# Designing an antibody against a bacterial DUF218 domain-containing protein

Target sequence: MVVAVILGKRLNDDGSFSEILQRRMSLALQLYKQEKPDYIIVSGGIANPKAGVAEGQKMYDFLVENGVPEKKLIKETESMTTKENAKYTIPMAISLQTNRLILCTSKEHMNRFYLNPYKLFLKAKKKFGGNFELVKYSD

Starting antibody Fv, with heavy (HC) and light (LC) chains each numbered sequentially: VH: QVQLVQSGAEVKKPGASVKVSCKASGYNFLHNRLHWVRQAPGQGLEWMGYIDPQIGETKYNEKFKGKATMTSDTSASTAYMELSSLRSDDTAVYYCARTAITNPSTLYWGQGTTVTVSS VL: DIVMTQSPSTLSASVGDRVTITCKASQSIYNNLAWYQQKPGKAPKLLISDAKRLQSGVPSRFSGSGSGTEFTLTISSLQPDDFATYFCQQHSGFPWTFGQGTKLEIK

Modelled complex:
Amino acid sequence: MVVAVILGKRLNDDGSFSEILQRRMSLALQLYKQEKPDYIIVSGGIANPKAGVAEGQKMYDFLVENGVPEKKLIKETESMTTKENAKYTIPMAISLQTNRLILCTSKEHMNRFYLNPYKLFLKAKKKFGGNFELVKYSD
Amino acid sequence: QVQLVQSGAEVKKPGASVKVSCKASGYNFLHNRLHWVRQAPGQGLEWMGYIDPQIGETKYNEKFKGKATMTSDTSASTAYMELSSLRSDDTAVYYCARTAITNPSTLYWGQGTTVTVSS
Amino acid sequence: DIVMTQSPSTLSASVGDRVTITCKASQSIYNNLAWYQQKPGKAPKLLISDAKRLQSGVPSRFSGSGSGTEFTLTISSLQPDDFATYFCQQHSGFPWTFGQGTKLEIK
């Protein structure tokens, strides 16, 4: 079981993707084609109240529009932080009996010194008892 | 086979409390949230809240805060909901329901527990 | 809270009829809507998720449509087994809320 988690980014006020989130979504389409995951979890809540829509919802809609089957997509729309992305998606991965979890985000986010997403996902994997390989996927 | 089996019907007097159980089998209890939904006689469905046994988190519909207390016993694969200070308008069928692993918003229901509150 | 309003509350129909039940949300819920069927004395059964995704084992005469604020459940040719109460449910935000139900009765 191979599962990918795509990390959201704050939407523009009109609900459109920021430049950074657009890059993450292009990366997600590349991941879908090259890694052929069994499931893709799109993760992000309503960080921008003016947009009024969850990042995970907009990311889901984009992937469907670009040919990813709905049955391969799982929405996670409660997360407001990278720590919460890990808190809510690592248990999903465990429940899916994941062998390999691909963490997908932009290179600046993946390489962030503070609140590093890979380190936060490793911490959640240990906390919840995950037995999968955690793999970085960035541009 | 995944199943949610609830405790039997209860008849209570106003002012009493009741604790409904929901035993899960056929999957790992830690892997899914357990939701509670009520249905008063001849009425629609009301979402009461959930317990997430893996994260240790509960979320309540504001309407039921102070009325309902949701707990779980992981070693028994069982969720509980206690209703306090019962009134006649608490008479309802109470359902536990789990989500699907691949669709966390889709509910799969237990058989329901009838709670009757009468003087 | 997101209010879900179903119409009609009661619908009388004959076997073979095409039946339409409507659900309206007080704000956009995108595609975050499920339809349930409930028979007397039984728990609700999921028919359709994400507005239009038919669940395994549900007859193809059931279909869902809509997005945003208006949603429709259609039964293309009513069968005797379809006489039940139908509920919509939004899962766009907490608290999750249900429509008040539509009782489908034999005419």
């Amino acid at each position: 079981m191979v599962v990918a988690v795509i990390l959201g980014k704050r939407l523009n006020d009109d609900g459109s993707f920021s430049e950074i989130l657009q890059r993450r979504m292009s990366l997600a389409l590349q991941l879908y084609k090259q890694e052929k995951p069994d499931y893709i979890i799109v993760s992000g809540g309503i960080a921008n109240p003016k947009a009024g829509v969850a990042e995970g919802q907009k990311m889901y809609d984009f992937l469907v529009e670009n040919g990813v089957p709905e049955k391969k997509l799982i929405k996670e729309t409660e997360s407001m932080t990278t720590k919460e992305n890990a808190k809510y998606t690592i248990p999903m991965a465990i429940s899916l009996q994941t062998n390999r979890l691909i963490l997908c985000t932009s290179k600046e986010h993946m390489n962030r010194f503070y609140l590093n997403p890979y380190k936060l996902f490793l911490k959640a994997k240990k906390k919840f008892g995950g037995n999968f390989e955690l793999v970085k996927y960035s541009d | 086979q995944v199943q949610l089996v609830q405790s039997g019907a209860e008849v209570k007097k106003p002012g009493a409390s009741v604790k409904v159980s929901c035993k899960a089998s056929g999957y790992n209890f830690l892997h899914n949230r357990l939701h509670w939904v009520r249905q008063a006689p001849g009425q629609g469905l009301e979402w009461m809240g959930y317990i997430d046994p893996q994260i240790g988190e509960t979320k309540y519909n504001e309407k039921f805060k102070g009325k309902a207390t949701m707990t779980s016993d992981t070693s028994a694969s069982t969720a509980y909901m206690e209703l306090s200070s019962l009134r006649s308008d608490d008479t309802a069928v109470y359902y536990c329901a789990r989500t699907a692993i691949t669709n966390p918003s889709t509910l799969y229901w237990g058989q329901g527990t009838t709670v009757t509150v009468s003087s | 809270d997101i209010v879900m309003t179903q119409s009609p509350s009661t619908l009388s129909a004959s076997v073979g009829d095409r039946v339409t039940i409507t659900c309206k949300a007080s704000q956009s819920i995108y595609n975050n809507l499920a339809w349930y069927q409930q028979k007397p004395g039984k728990a609700p059964k999921l028919l359709i998720s994400d507005a239009k995704r038919l669940q395994s084992g549900v007859p193809s005469r059931f279909s869902g449509s809509g997005s945003g604020t208006e949603f429709t459940l259609t039964i293309s040719s009513l069968q005797p087994d379809d006489f039940a109460t139908y509920f919509c449910q939004q899962h766009s935000g907490f608290p999750w809320t249900f429509g008040q139900g539509t009782k489908l009765e034999i005419k």

All structures and effects on binding here are computed, and none has been tested experimentally.

## Step 1

What happens when HC E57K, T102A and P104A are made together?

Result: They are predicted to diminish binding sharply. The charge reversal moves HC 57's salt bridge from target K87 to E78. The alanines largely give up packing against target Y39 and I74, and HC H31 loses its backbone hydrogen bond to target S95. Any of these shifts could contribute.

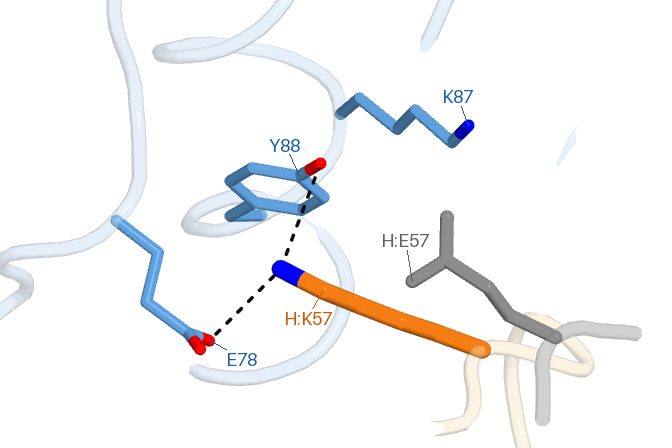
HC E57K with target E78, K87 and Y88, showing the old side chain in gray, the new in orange and the target in blue. Dashes in these pictures mark polar contacts in a single prediction; only those that persist from model to model count as bonds in the text.

## Step 2

How does HC H31I fare on the starting design?

Result: It scores far below the start. Isoleucine still rests against target S95, but the backbone hydrogen bond disappears. That alone may not explain so large a drop; perhaps a side chain branching so near the backbone also fits poorly here.

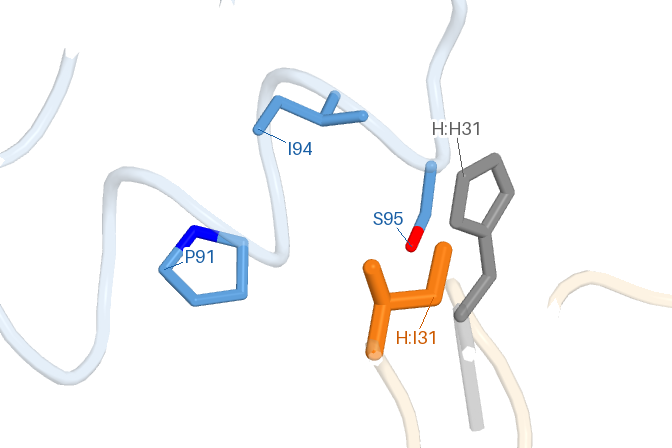
HC H31I beside target P91, I94 and S95.

## Step 3

What does HC I55L, which moves one methyl group, do?

Result: It is predicted to boost binding and gives the best design so far. This CDR-H2 residue keeps target Y88 and F128 as partners and trades P91 for K87. Since both side chains are hydrophobic, shape is the likely difference.

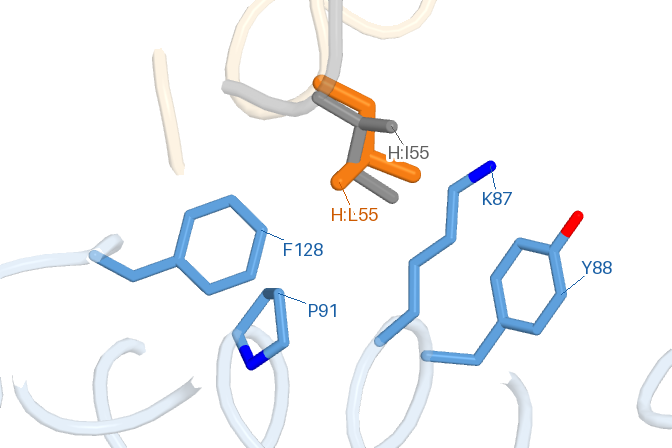
HC I55L among target K87, Y88, P91 and F128.

## Step 4

What follows from adding HC N103D and LC P95V?

Result: The pair is computed to be unfavorable and is dropped. Neither position holds a stable contact with the target before or after, and HC Y50 even gains a hydrogen bond to target E78. The contacts do not explain the decline.

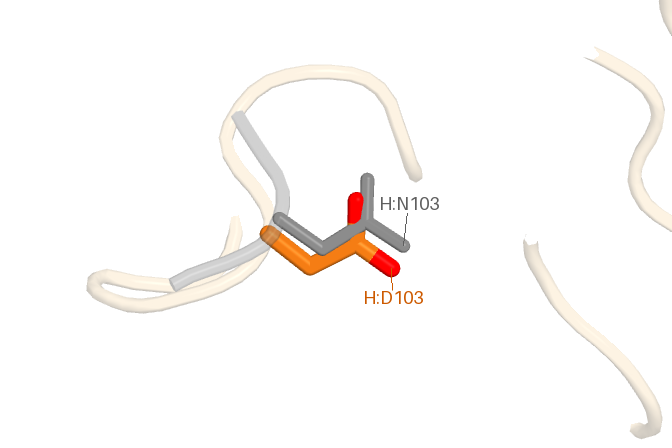
HC N103D, with no target residue near enough to draw.

## Step 5

How do HC H31F and T106M compare with the best design so far?

Result: They score above it and are carried forward. In CDR-H1, phenylalanine lies against target I94, a plausible hydrophobic partner, whereas histidine lay against S95. HC 106 has no lasting target contact in either form. Elsewhere, HC T102 replaces P104 against target I74, and HC L55 leaves target Y88. Neither change can take sole credit.

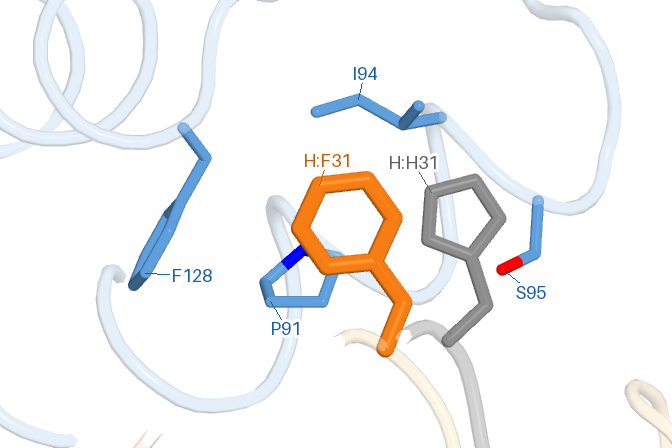
HC H31F with target P91, I94, S95 and F128, the old binder overlaid on the new pose.

## Step 6

What comes of exchanging a hydroxyl for a methyl with HC T102V?

Result: The change is predicted to diminish binding, so threonine stays. Both side chains contact target Y39 and I74 from CDR-H3, leaving no clear explanation.

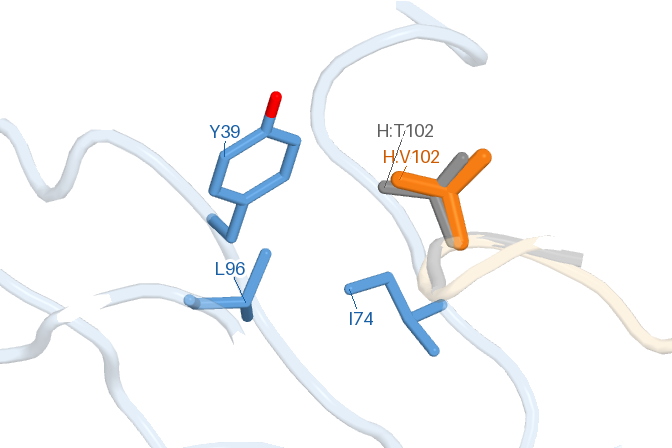
HC T102V near target Y39, I74 and L96.

## Step 7

What if HC Y50R, Q54I and T102V arrive together?

Result: The combination is computed to be favorable and becomes the best design so far. HC R50 forms a salt bridge with target E78, which tyrosine only grazed. HC I54 adds target P91 to its position's F128 contact, and HC V102 keeps target I74 while exchanging Y39 for M92 and L96.

Charge pairing and broader hydrophobic packing may both help. Valine was unfavorable alone, so either its effect depends on its neighbors or the other changes outweigh its cost.

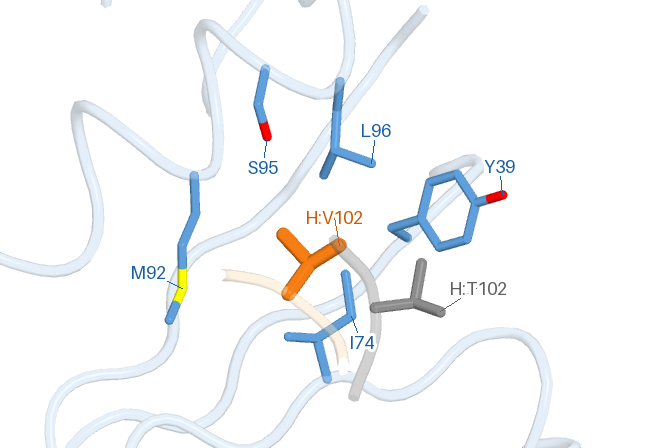
HC T102V with target Y39, I74, M92, S95 and L96.

## Step 8

Where does restoring two starting residues, through HC R50Y and L55I, leave the design?

Result: It scores about level, and neither change is kept. HC Y50 hydrogen-bonds to target E78 in place of the salt bridge, and HC I55 loses target F128. Meanwhile HC F31 picks up target P91 and F128, and HC N32 hydrogen-bonds to target S95, which may compensate.

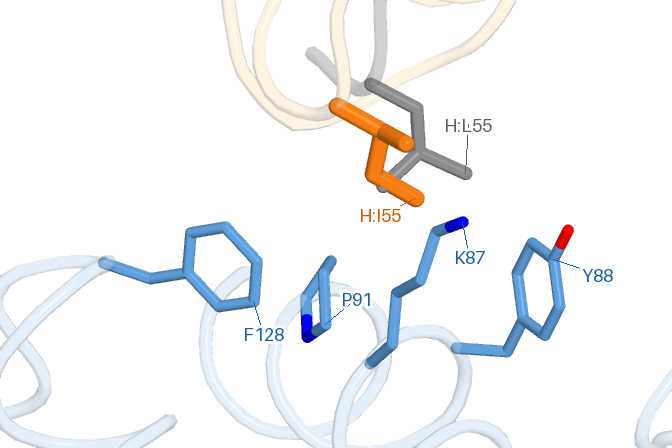
HC L55I beside target K87, Y88, P91 and F128.

## Step 9

What is the effect of HC R50K and L55M with LC N32E?

Result: The set is computed to be strongly unfavorable. HC K50 preserves the salt bridge to target E78, but HC M55 loses target F128. LC E32 forms a salt bridge with target K75 at the expense of hydrogen bonds to Q57 and K75. A new charge pair may not repay those losses, though the individual effects are unknown.

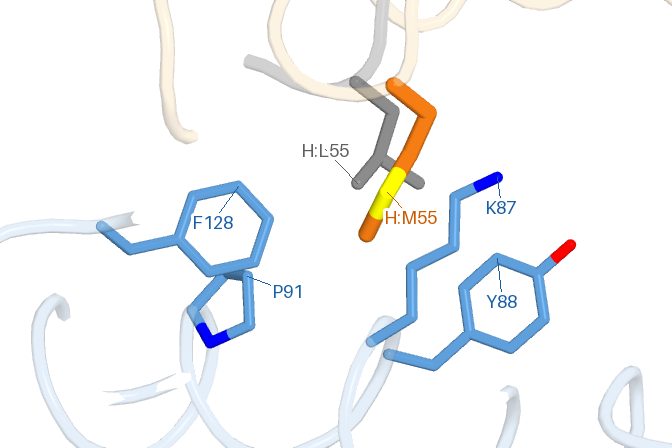
HC L55M among target K87, Y88, P91 and F128.

## Step 10

How does the design respond to HC K59E and I101L?

Result: Predicted binding is essentially unchanged, and the pair is set aside. HC 59 gives up only a glancing contact with target E78, while HC L101 covers target P91 and M92 as isoleucine did. That patch appears to accept either aliphatic shape.

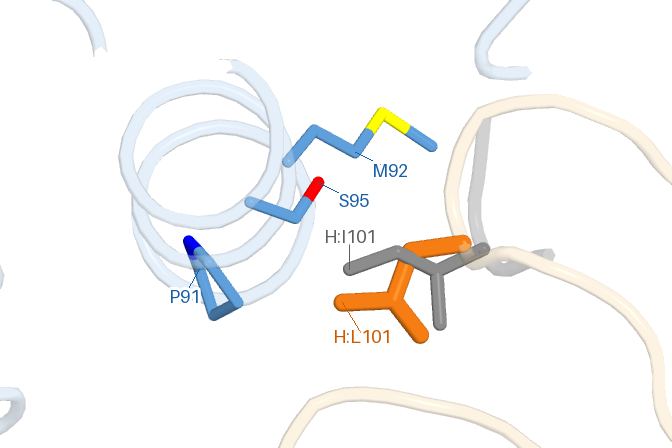
HC I101L near target P91, M92 and S95.

## Step 11

What do HC F31H and R50Y do together?

Result: They score below the best design so far. HC H31 touches target I94 and S95 and regains the backbone hydrogen bond, but HC Y50 scarcely reaches target E78. HC I101 and V102 also shift off target M92. The recovered bond seems insufficient to offset the lost salt bridge and altered packing.

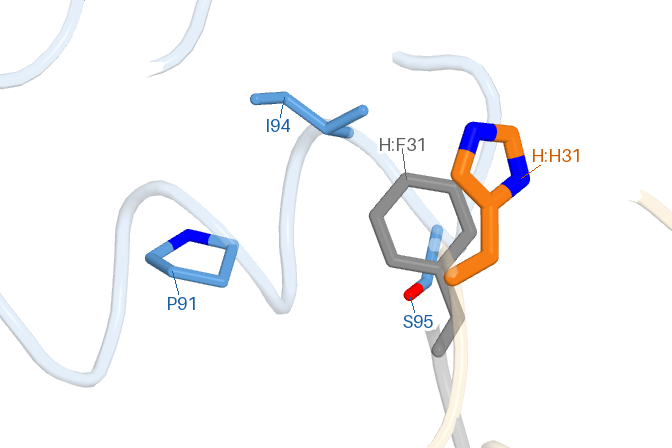
HC F31H beside target P91, I94 and S95.

## Step 12

What about HC L55I paired with LC N31K?

Result: The pair is computed to be roughly neutral and is not adopted. HC I55 again loses target F128, while HC E57 gains a hydrogen bond to target Y88. LC 31 swaps a hydrogen bond with target K75 for a salt bridge with E70. Gains and losses may cancel.

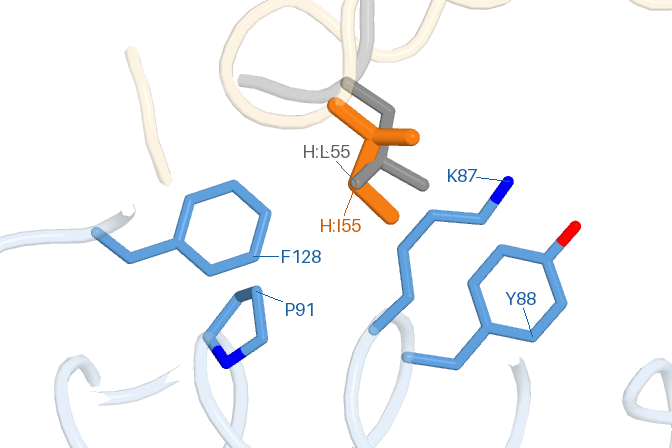
HC L55I with target K87, Y88, P91 and F128.

## Step 13

How do HC F31N and L55V fare alongside LC R53D?

Result: They are predicted to diminish binding. HC N31 makes a backbone hydrogen bond to target S95 but loses I94, and the shorter HC V55 misses target F128. LC D53 loses arginine's faint contacts with target E70 and K71. Reduced hydrophobic coverage is one plausible cause, and an acid near target E70 is another.

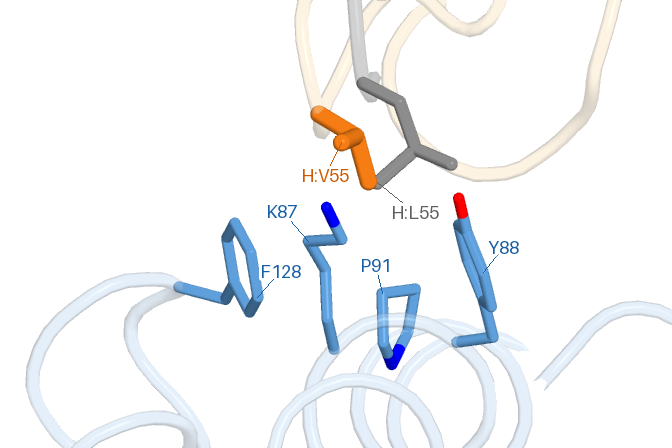
HC L55V among target K87, Y88, P91 and F128.

## Step 14

What happens with HC F31H and I101F plus LC F94N?

Result: This variant scores far below the best design so far, still that of step 7. HC H31 keeps target I94 but loses S95, and HC F101 retains target P91 and M92. LC N94 gives up the ring's contact with target E78, although HC K59 gains a salt bridge there. The missing ring or extra bulk at HC 101 could be responsible.

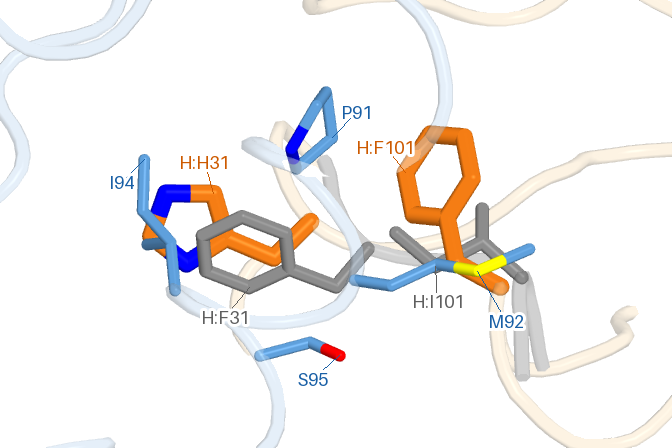
HC I101F and F31H with target P91, M92, I94 and S95.

## Step 15

What comes of HC N103D and L107D with LC R53Y?

Result: They are predicted to boost binding, and all are kept. In CDR-L2, LC Y53 hydrogen-bonds to target E70, which arginine only brushed, and HC F31 adds target P91. Neither HC 103 nor HC 107 steadily touches the target before or after. The tyrosine's hydroxyl offers the most direct explanation, but the aspartates could act indirectly.

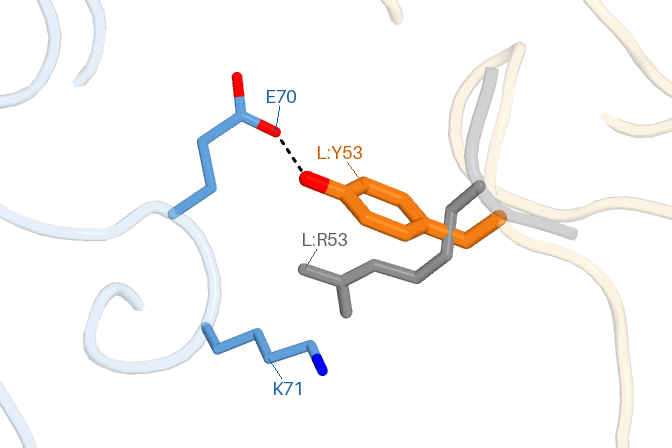
LC R53Y beside target E70 and K71.

## The final design and what the target wants

The overall best design comes from step 15 and scores far above the start, with a confidently predicted interface. It carries HC H31F, Y50R, Q54I, I55L, T102V, N103D, T106M and L107D, plus LC R53Y.

Final sequence: VH: QVQLVQSGAEVKKPGASVKVSCKASGYNFLFNRLHWVRQAPGQGLEWMGRIDPILGETKYNEKFKGKATMTSDTSASTAYMELSSLRSDDTAVYYCARTAIVDPSMDYWGQGTTVTVSS VL: DIVMTQSPSTLSASVGDRVTITCKASQSIYNNLAWYQQKPGKAPKLLISDAKYLQSGVPSRFSGSGSGTEFTLTISSLQPDDFATYFCQQHSGFPWTFGQGTKLEIK

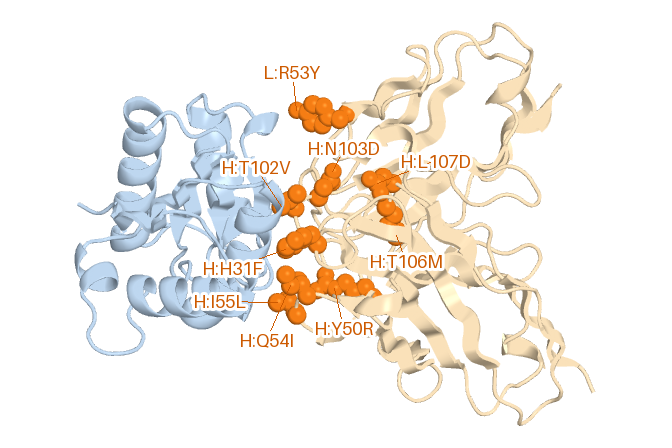
The final complex, with the target in pale blue, the binder in pale orange and side chains that differ from the start as orange spheres.

The predictions favor hydrophobic side chains against the target's helical surface at K87 to L96 and F128. That means an aromatic ring at HC 31, leucine at HC 55, and aliphatic residues at HC 54, 101 and 102. Only the leucine's benefit is shown in isolation, and isoleucine there scores about level in later combinations.

Around this patch, the favored design supplies matching charges and hydrogen bonds. HC E57 pairs with target K87, HC R50 with target E78, and LC K52 and Y53 with target E70. The neutral amides LC N31 and N32 hold target K75, with N32 also reaching target Q57. Aromatic LC Y30 covers target V53 and Q57, and LC F94 lies against target E78.

The predictions argue against isoleucine at HC 31, and against valine at HC 102 without its accompanying changes. They also disfavor combinations that reverse the charge at HC 57 while trimming CDR-H3, put an acid at LC 32, or remove the ring at LC 94. Each of those gains a salt bridge yet scores far lower, so a new charge pair should be weighed against the contacts lost with it.